# Fitting a nanobody to a tail fiber assembly protein

Our target is a tail fiber assembly protein from Morganellaceae, possibly just one domain of it.

Here is its sequence: MQLNNFKRYEPENPPDEIKVQYFISEDGTDFYESFNSFTMKYKIGFDENDFVRTMSDDISAIYPDRLSIVDIETLPNDFDINEKWVYKNGKITRYKLTKNELIQQAEQNKFLLMDSANIVINPLQEAVDLDIANEDKKIKLTEWRKYRVLLNRVDVSTALDIEWPQKPV

The site combines loops and short helices in the N-terminal part of the chain, and we approach it with a nanobody.

Here is the starting design: QVQLQESGGGLVQPGGSLRLSCAASGSISGITVRGWYRQAPGKQRELVAAIAPWPGPQYADSVKGRFTISRDNAKNTVYLQMNSLKPEDTAVYYCTALNLSEKTRYWGQGTQVTVSS

Co-folded model of the target and the binder:
């Protein structure tokens, strides 16, 4: 059983004076009236992006606003609601980053490593430029400048198996 | 068919406390709302407290801060903890259950609460 895209609504003739939050699915089914239709062990709430947000064996424990609800007999053996899962085509699977998301993550890592390199290099370069650097600082500057050159050459567009240069000691 | 049984009523001094219980039995699947009403002599039955899945607990203004509704789903029982009791709280207390799917309401037989010096 699946009901999609529940939202808050007020029924024209609410059945009782007791305040209740009501929800209606995209096809016009009331949430509470649907309870007997969810007969499988697990009830899964997923959002408009197919991310699993909630799971319960008790349908009344699900807050359905802005969710679709489906029942399912079994969960993945490693299911953990605290991790990112997707419901699609009757299956719950782990969320995998898209190629573009992997590229964006790699670009951010490259930027942070470049920034860290500049933080080390800039004072060393100043000391060399002012002719106050000892031999150890000159060697360190050369090693970090070499690292920064290699880092800048890293191509992140492949998204996978990126070989990051090793930081100097 | 749903049967509701109240317990825990009695006589108590002003400022005292009582805990009411309401056990549900029978065809209890689909019961979504549980609550308590009370009726004093010569008055209409009035809502005291209710608990729904959403938004949860609610209270009459006259009992807010003094009464607490709770439930134990494993025992199919709701509780009304009544603290700082006043003579004005004297009434027969009825538990209620509402099936929002079938739009049916059930009542218990009531339990007397008397607050007197």
């Amino acid at each position: 059983m699946q009901l999609n895209n529940f939202k808050r609504y007020e029924p024209e003739n609410p059945p009782d004076e007791i305040k209740v939050q009501y929800f209606i699915s995209e096809d016009g089914t009331d949430f509470y009236e649907s309870f007997n239709s969810f007969t499988m062990k697990y009830k899964i709430g997923f959002d408009e992006n197919d991310f699993v947000r909630t799971m319960s064996d008790d349908i009344s424990a699900i807050y359905p606003d802005r969710l679709s609800i489906v029942d399912i007999e079994t969960l993945p053996n490693d299911f953990d609601i605290n991790e990112k899962w997707v419901y699609k085509n009757g299956k719950i699977t782990r969320y995998k980053l898209t190629k573009n998301e992997l590229i964006q993550q790699a670009e951010q890592n490259k930027f942070l490593l470049m920034d860290s390199a500049n933080i080390v290099i800039n004072p060393l370069q100043e000391a060399v430029d002012l002719d106050i650097a000892n031999e150890d600082k000159k060697i360190k500057l050369t090693e970090w400048r070499k690292y920064r050159v290699l880092l800048n050459r890293v191509d992140v567009s492949t998204a996978l198996d990126i070989e990051w240069p090793q930081k100097p000691v | 068919q749903v049967q509701l049984q109240e317990s825990g009523g009695g006589l108590v001094q002003p400022g005292g406390s009582l805990r009411l219980s309401c056990a549900a039995s029978g065809s209890i699947s689909g019961i979504t709302v549980r609550g308590w009403y009370r009726q004093a002599p010569g008055k209409q039955r009035e809502l005291v407290a209710a608990i729904a899945p959403w938004p949860g607990p609610q209270y009459a203004d006259s009992v807010k801060g003094r009464f607490t509704i709770s439930r134990d789903n494993a025992k199919n029982t709701v509780y009304l903890q009544m603290n700082s009791l006043k003579p004005e709280d004297t009434a027969v207390y009825y538990c209620t259950a509402l099936n929002l799917s079938e739009k049916t309401r059930y009542w218990g037989q009531g339990t007397q609460v008397t607050v007197s010096s």

Numbering runs sequentially along each chain, with no antibody scheme. Every structure and binding change here comes from computational prediction, not from measurement.

At the outset, the nanobody's framework and all its CDRs reach the target's loop from D16 to Q21. CDR2 extends toward the target's I62 and Y63, while CDR1 and CDR3 meet the helix carrying Y32, E33 and F35. Each step edits the current lead, the best design so far.

## The CDR2 edge

We begin with G30→Y/W54→F, which is predicted to match the starting design. In CDR1, tyrosine reaches the target's F35 and I59, where glycine had no steady contact. In CDR2, phenylalanine keeps tryptophan's packing and its backbone hydrogen bond with the target's Q21, but lacks the ring NH and loses the bond to the target's I62 backbone. These changes may cancel, or both may be minor. We keep the starting design.

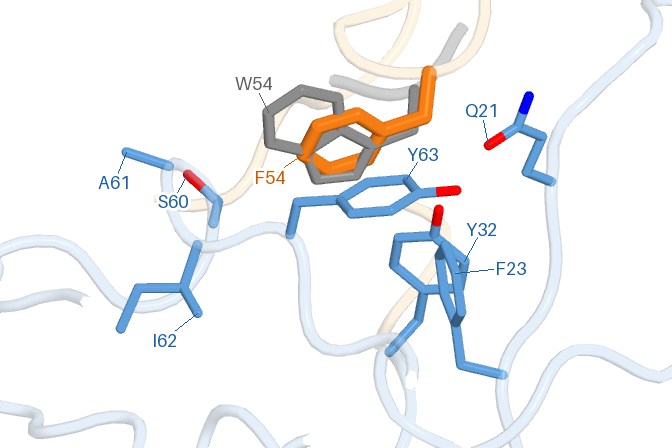
W54→F near the target's Q21, F23, I62 and Y63, with the old side chain gray, the new one orange and the target's residues blue. In every panel, a dashed line is a polar contact in that particular model; only those that persist from model to model count as bonds in the text.

Here's my read on P53→K/R105→Q: a predicted gain in affinity. In CDR2, proline only grazes the target's Y32 and S60, whereas lysine rests against A61. In CDR3, glutamine trades arginine's salt bridge with the target's D16 for a hydrogen bond. The binder's S101 also settles onto the target's F35 and bonds to the Y32 backbone, so the benefit may come from a subtle reseating. This becomes the current lead.

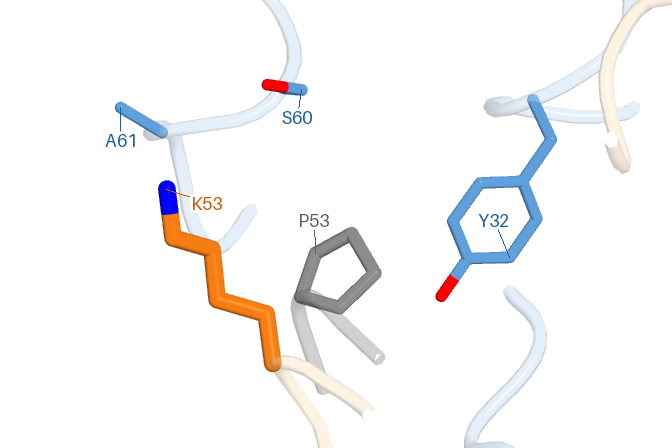
P53→K beside the target's Y32, S60 and A61.

## CDR3 and the helix

If we apply S101→D/K103→H, both in CDR3, predicted binding goes down sharply. Aspartate bonds to the target's N36 but gives up serine's hold on Y32 and F35. Histidine keeps a hydrogen bond to the target's E33, without lysine's salt bridge. Adding negative charge and removing positive charge beside a glutamate is plausibly costly, so the lead stays.

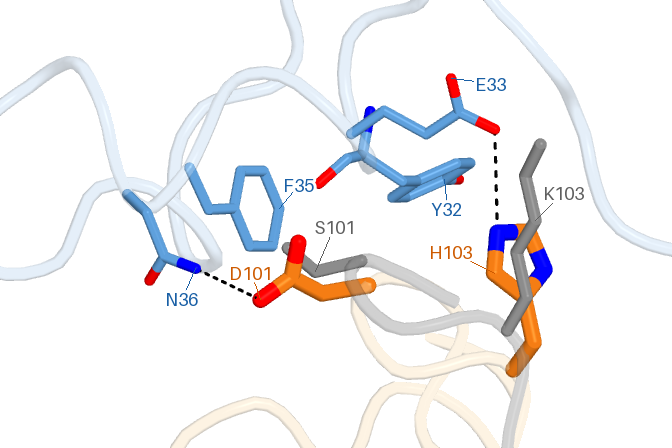
S101→D/K103→H by the target's Y32, E33, F35 and N36.

Bottom line on L100→Y/S101→K: much poorer binding is expected. In the lead, this CDR3 leucine lies against the target's P15, V20 and Y32, and the serine sits close to the helix backbone. Larger side chains may not fit, but the variant cannot be placed reliably, so that remains a guess. We drop it.

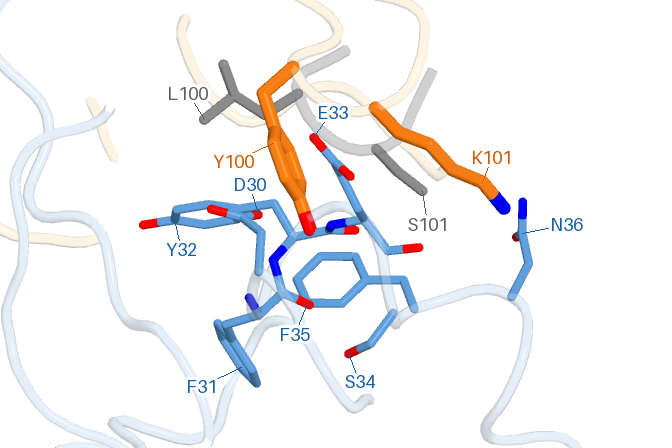
L100→Y/S101→K, laid onto the earlier design's pose, near the target's Y32, E33, F35 and N36.

## CDR2 and its neighbors

Against the current lead, W54→F/Q105→R likely ties on binding. Phenylalanine again holds the target's Q21, I62 and Y63, though it loses A61. Arginine restores the salt bridge to the target's D16, and the binder's K53 finds another with the target's D58. Extra salt bridges evidently need not improve a prediction, and the lead is unchanged.

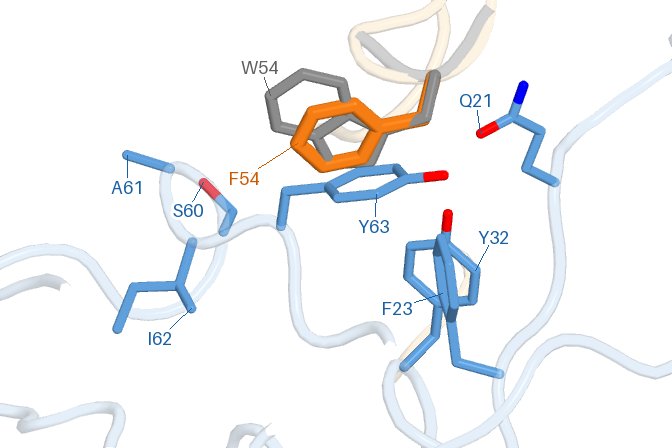
W54→F among the target's Q21, A61, I62 and Y63.

For binding to the target, K53→E/L100→H is predicted to be strongly detrimental. Glutamate moves from the target's A61 to Y32 and S60. Histidine leaves leucine's hydrophobic patch for the target's P11, Y22 and D30, and the neighboring S101 loses its grip on the helix. I suspect a displaced CDR3, though the new negative charge could also matter on this acidic surface. Neither edit is kept.

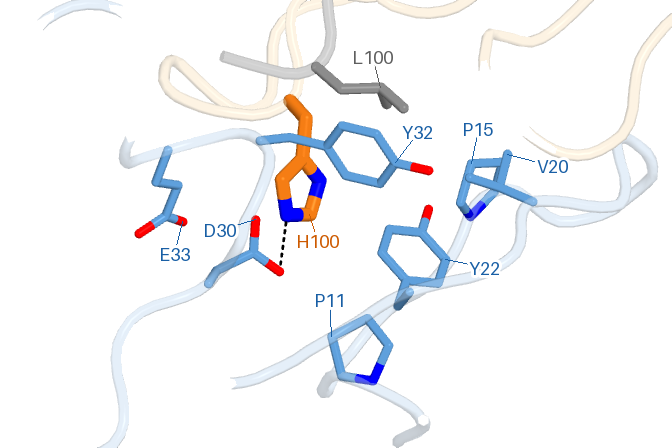
L100→H with the target's P11, P15, V20, Y22, D30 and Y32.

The binder with W54→N/Q58→A is expected to fall far short of the lead. These CDR2 edits remove the ring lying against the target's Q21, I62 and Y63, and the glutamine that bonds to its K19 backbone. No dependable bound structure emerges, so we cannot say which loss matters more. The lead stands.

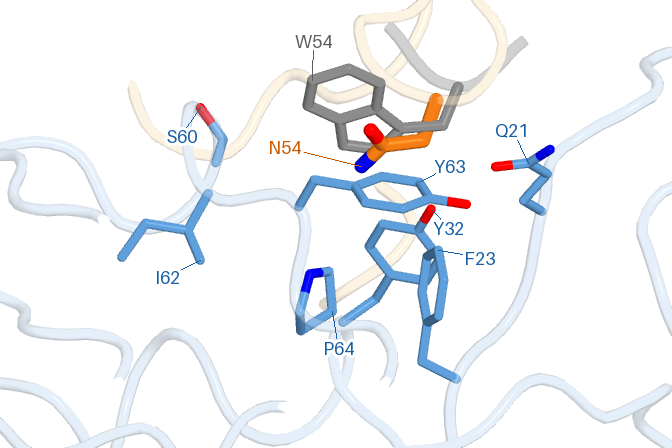
W54→N near the target's Q21, F23, I62 and Y63.

## CDR1 and the flanks of the site

My read on I28→T/T32→L is a probable gain in affinity. Both are in CDR1, and position 28 has no steady target contact before or after. At the binder's position 32, threonine only brushes the target's Y32 and F35, while leucine packs against both and reaches S60. A longer hydrophobic side chain filling that gap is the likely explanation, although the edits are not tested apart. Both go forward.

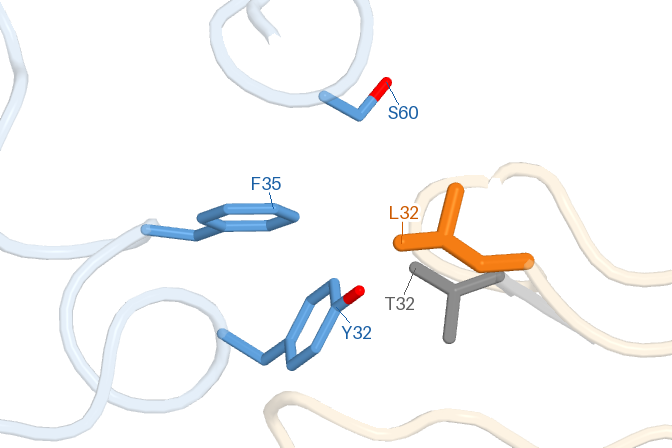
The binder's T32→L beside the target's Y32, F35 and S60.

Apply W54→Y/L98→W, and modelled binding drops steeply. Tyrosine keeps the target's Q21 and Y63 but loses A61 and I62. In CDR3, tryptophan touches the target's P15, just as leucine does, while the binder's Y37 and Q105 both lose their hydrogen bonds to the target's D16. The bulky ring may be pushing that loop away. We stay with the lead.

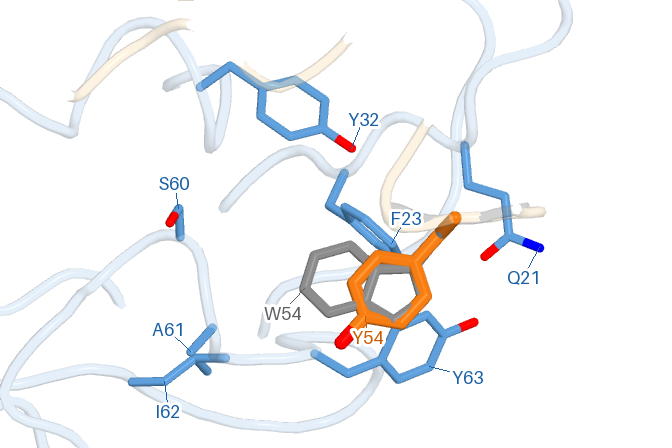
W54→Y near the target's Q21, A61, I62 and Y63.

The bottom line on G30→F/L98→I is improved predicted binding. Where glycine offers no steady contact, phenylalanine covers the target's F35, I59 and S60, a largely hydrophobic patch that should suit a ring. Isoleucine keeps the target's P15 and adds D16 without adding bulk. Either could be responsible, and together they give us a new lead.

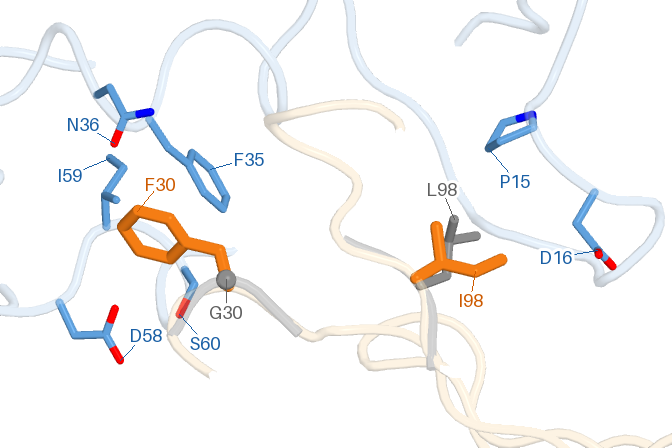
G30→F/L98→I with the target's P15, D16, F35, I59 and S60.

## Around the target's I18 and F35

Against the current lead, F30→R/A50→M likely loses on binding, and by a lot. Arginine keeps the target's F35 and bonds to N36, but abandons I59 and S60. In CDR2, methionine touches the target's I18 as alanine does, yet the binder's V33 loses that same partner, which suggests crowding. We discard the pair.

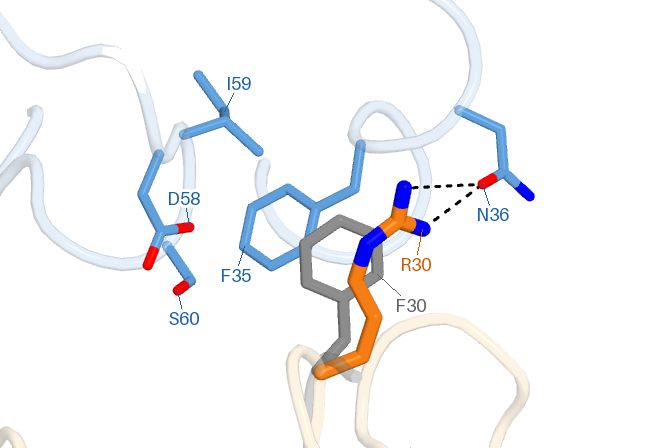
F30→R by the target's F35, N36, I59 and S60.

For binding, A50→K/T96→L is predicted to be very harmful. Lysine still contacts the target's I18, and the CDR3 leucine, like the threonine before it, hardly reaches the target. Meanwhile the framework's L47 loses the target's E17 and I18, and Y37 loses its bond to D16. A long, charged side chain probably fits badly against that isoleucine, so the lead holds.

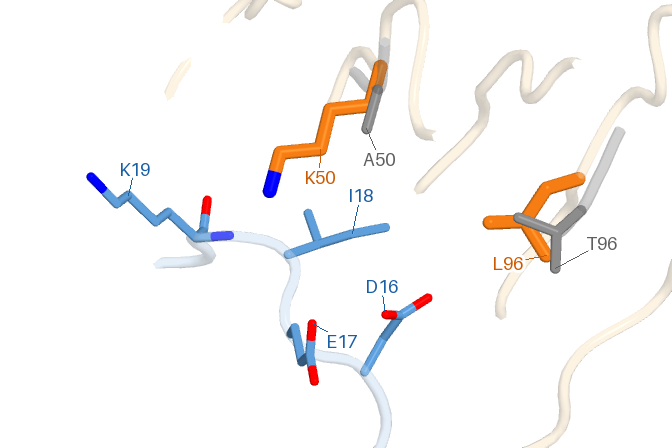
A50→K/T96→L beside the target's D16, E17, I18 and K19.

## The rim of the interface

The binder with K53→T/Q105→Y underperforms the lead in the prediction. Lysine by now only skims the target's S60 and A61, and threonine makes no lasting contact. Tyrosine gives up glutamine's hydrogen bond and packing at the target's D16, which looks like the larger loss. We leave both behind.

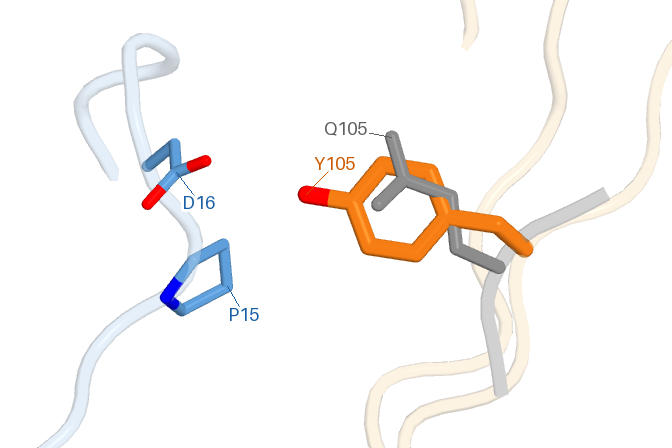
Q105→Y near the target's P15 and D16.

Here's my read on F30→R/I98→Y: probably a loss in affinity. Arginine bonds to the target's F35 backbone and N36, but again leaves I59 and S60 uncovered. Tyrosine keeps the target's P15 and loses D16, against which the binder's Q105 also stops packing. The new hydrogen bonds apparently do not repay the lost fit, and the lead remains.

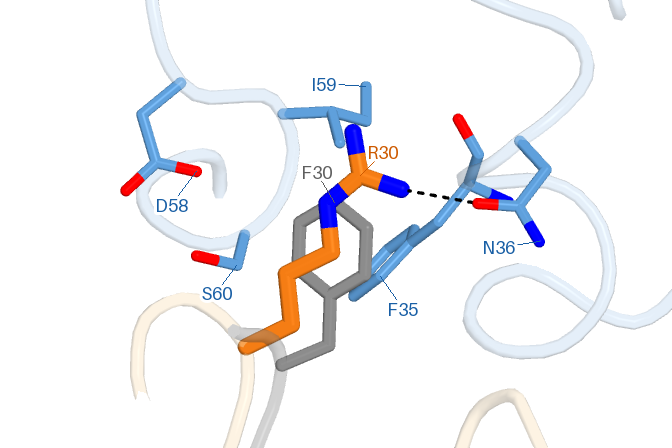
F30→R alongside the target's F35, N36, I59 and S60.

## The hydrophobic contacts of CDR1 and CDR2

With V33→D/K53→R applied, binding is expected to go down a long way. The CDR1 valine rests on the target's I18, whereas aspartate loses it and scarcely reaches V20. Arginine gains a hydrogen bond to the target's S60 backbone. A carboxylate among hydrophobic side chains is the likelier problem, and we keep neither edit.

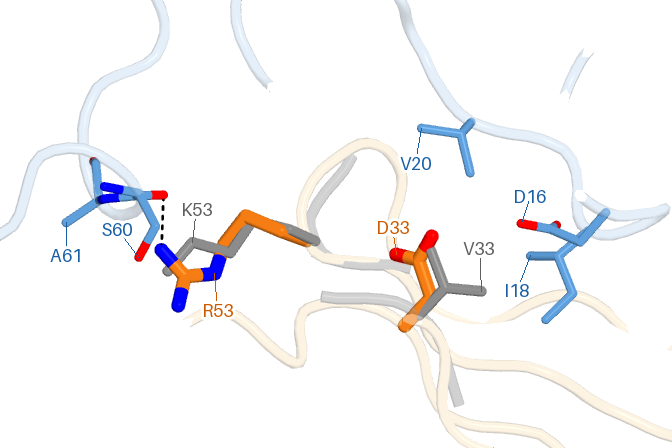
V33→D/K53→R with the target's I18, V20, S60 and A61.

Bottom line on L32→V/K103→N: far poorer modelled binding. The shorter valine keeps the target's Y32 but no longer reaches F35 or S60. Asparagine loses lysine's salt bridge and packing with the target's E33. Both edits loosen the hold on the same helix, which may explain the size of the drop. The lead stays as it is.

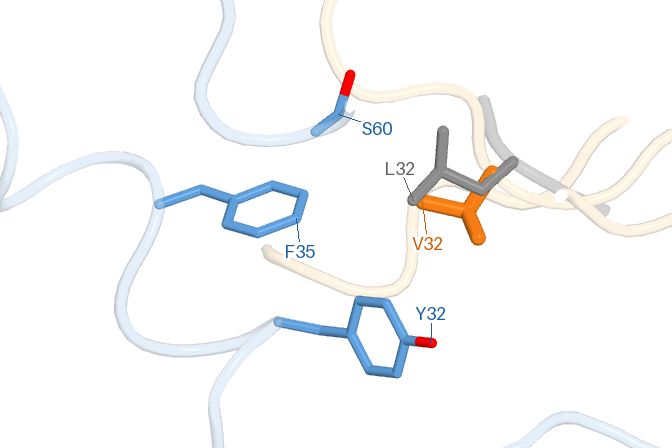
The binder's L32→V near the target's Y32, F35 and S60.

Against the current lead, F30→N/P55→L is a predicted tie. Asparagine loses the target's I59 and only grazes F35 and S60. In CDR2, leucine keeps proline's contacts with the target's V20 and Q21 and adds K19, while the binder's W54 gains the target's F23 but loses its backbone bond with Q21. Gains may offset losses, or the ring at position 30 may matter less than it appears. We retain the lead.

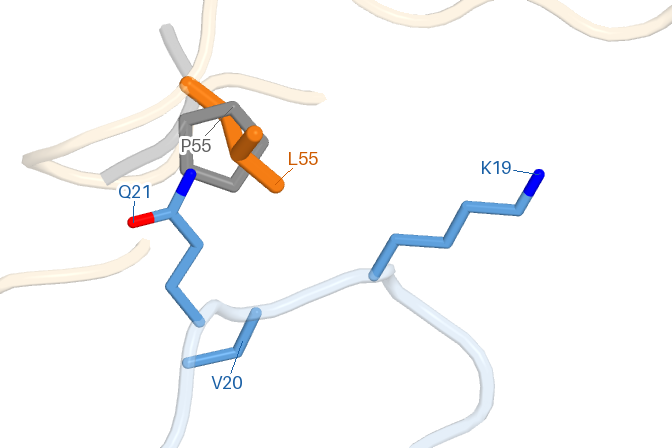
P55→L beside the target's K19, V20 and Q21.

## What this target wants

The best design carries I28→T/G30→F/T32→L/P53→K/L98→I/R105→Q. It is predicted to bind far better than the starting design, with a confidently modelled interface.

Here is its sequence: QVQLQESGGGLVQPGGSLRLSCAASGSTSFILVRGWYRQAPGKQRELVAAIAKWPGPQYADSVKGRFTISRDNAKNTVYLQMNSLKPEDTAVYYCTAINLSEKTQYWGQGTQVTVSS

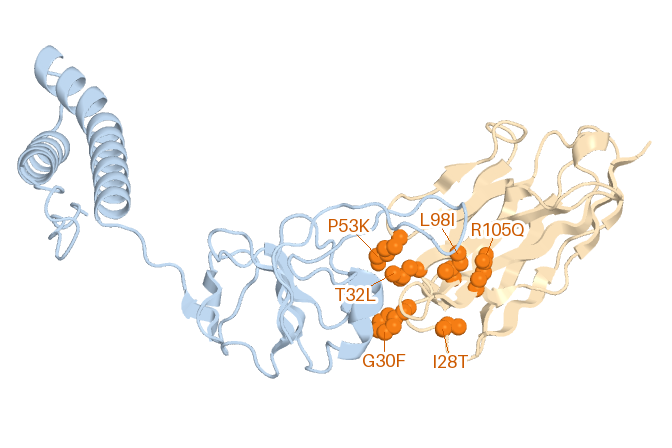
The whole final complex, with the target pale blue, the binder pale orange and the side chains that differ from the start as orange spheres.

Because the edits come in pairs, each preference is an inference. Along the target's loop, the predictions favor a compact hydrophobic seat for I18, made by the binder's V33, L47 and A50. They favor isoleucine or leucine at the binder's position 98, with Y37 and Q105 bonding to the target's D16, though arginine also serves at 105. In CDR2, they favor tryptophan or phenylalanine at 54, with Q58 bonding to the target's K19 backbone. Lysine at 53 belongs to an improving pair, but its light contacts do not explain why.

At the target's helix, the predictions favor leucines at the binder's positions 32 and 100, a small serine at 101, and lysine at 103 facing the target's E33. Phenylalanine suits the binder's position 30, although the tie with asparagine suggests it is not essential.

On the binder, they argue against bulk at 50, large rings at 98, a carboxylate at 33, arginine at 30, and disturbing positions 100, 101 and 103. Above all, they favor filling hydrophobic gaps without crowding the neighbors.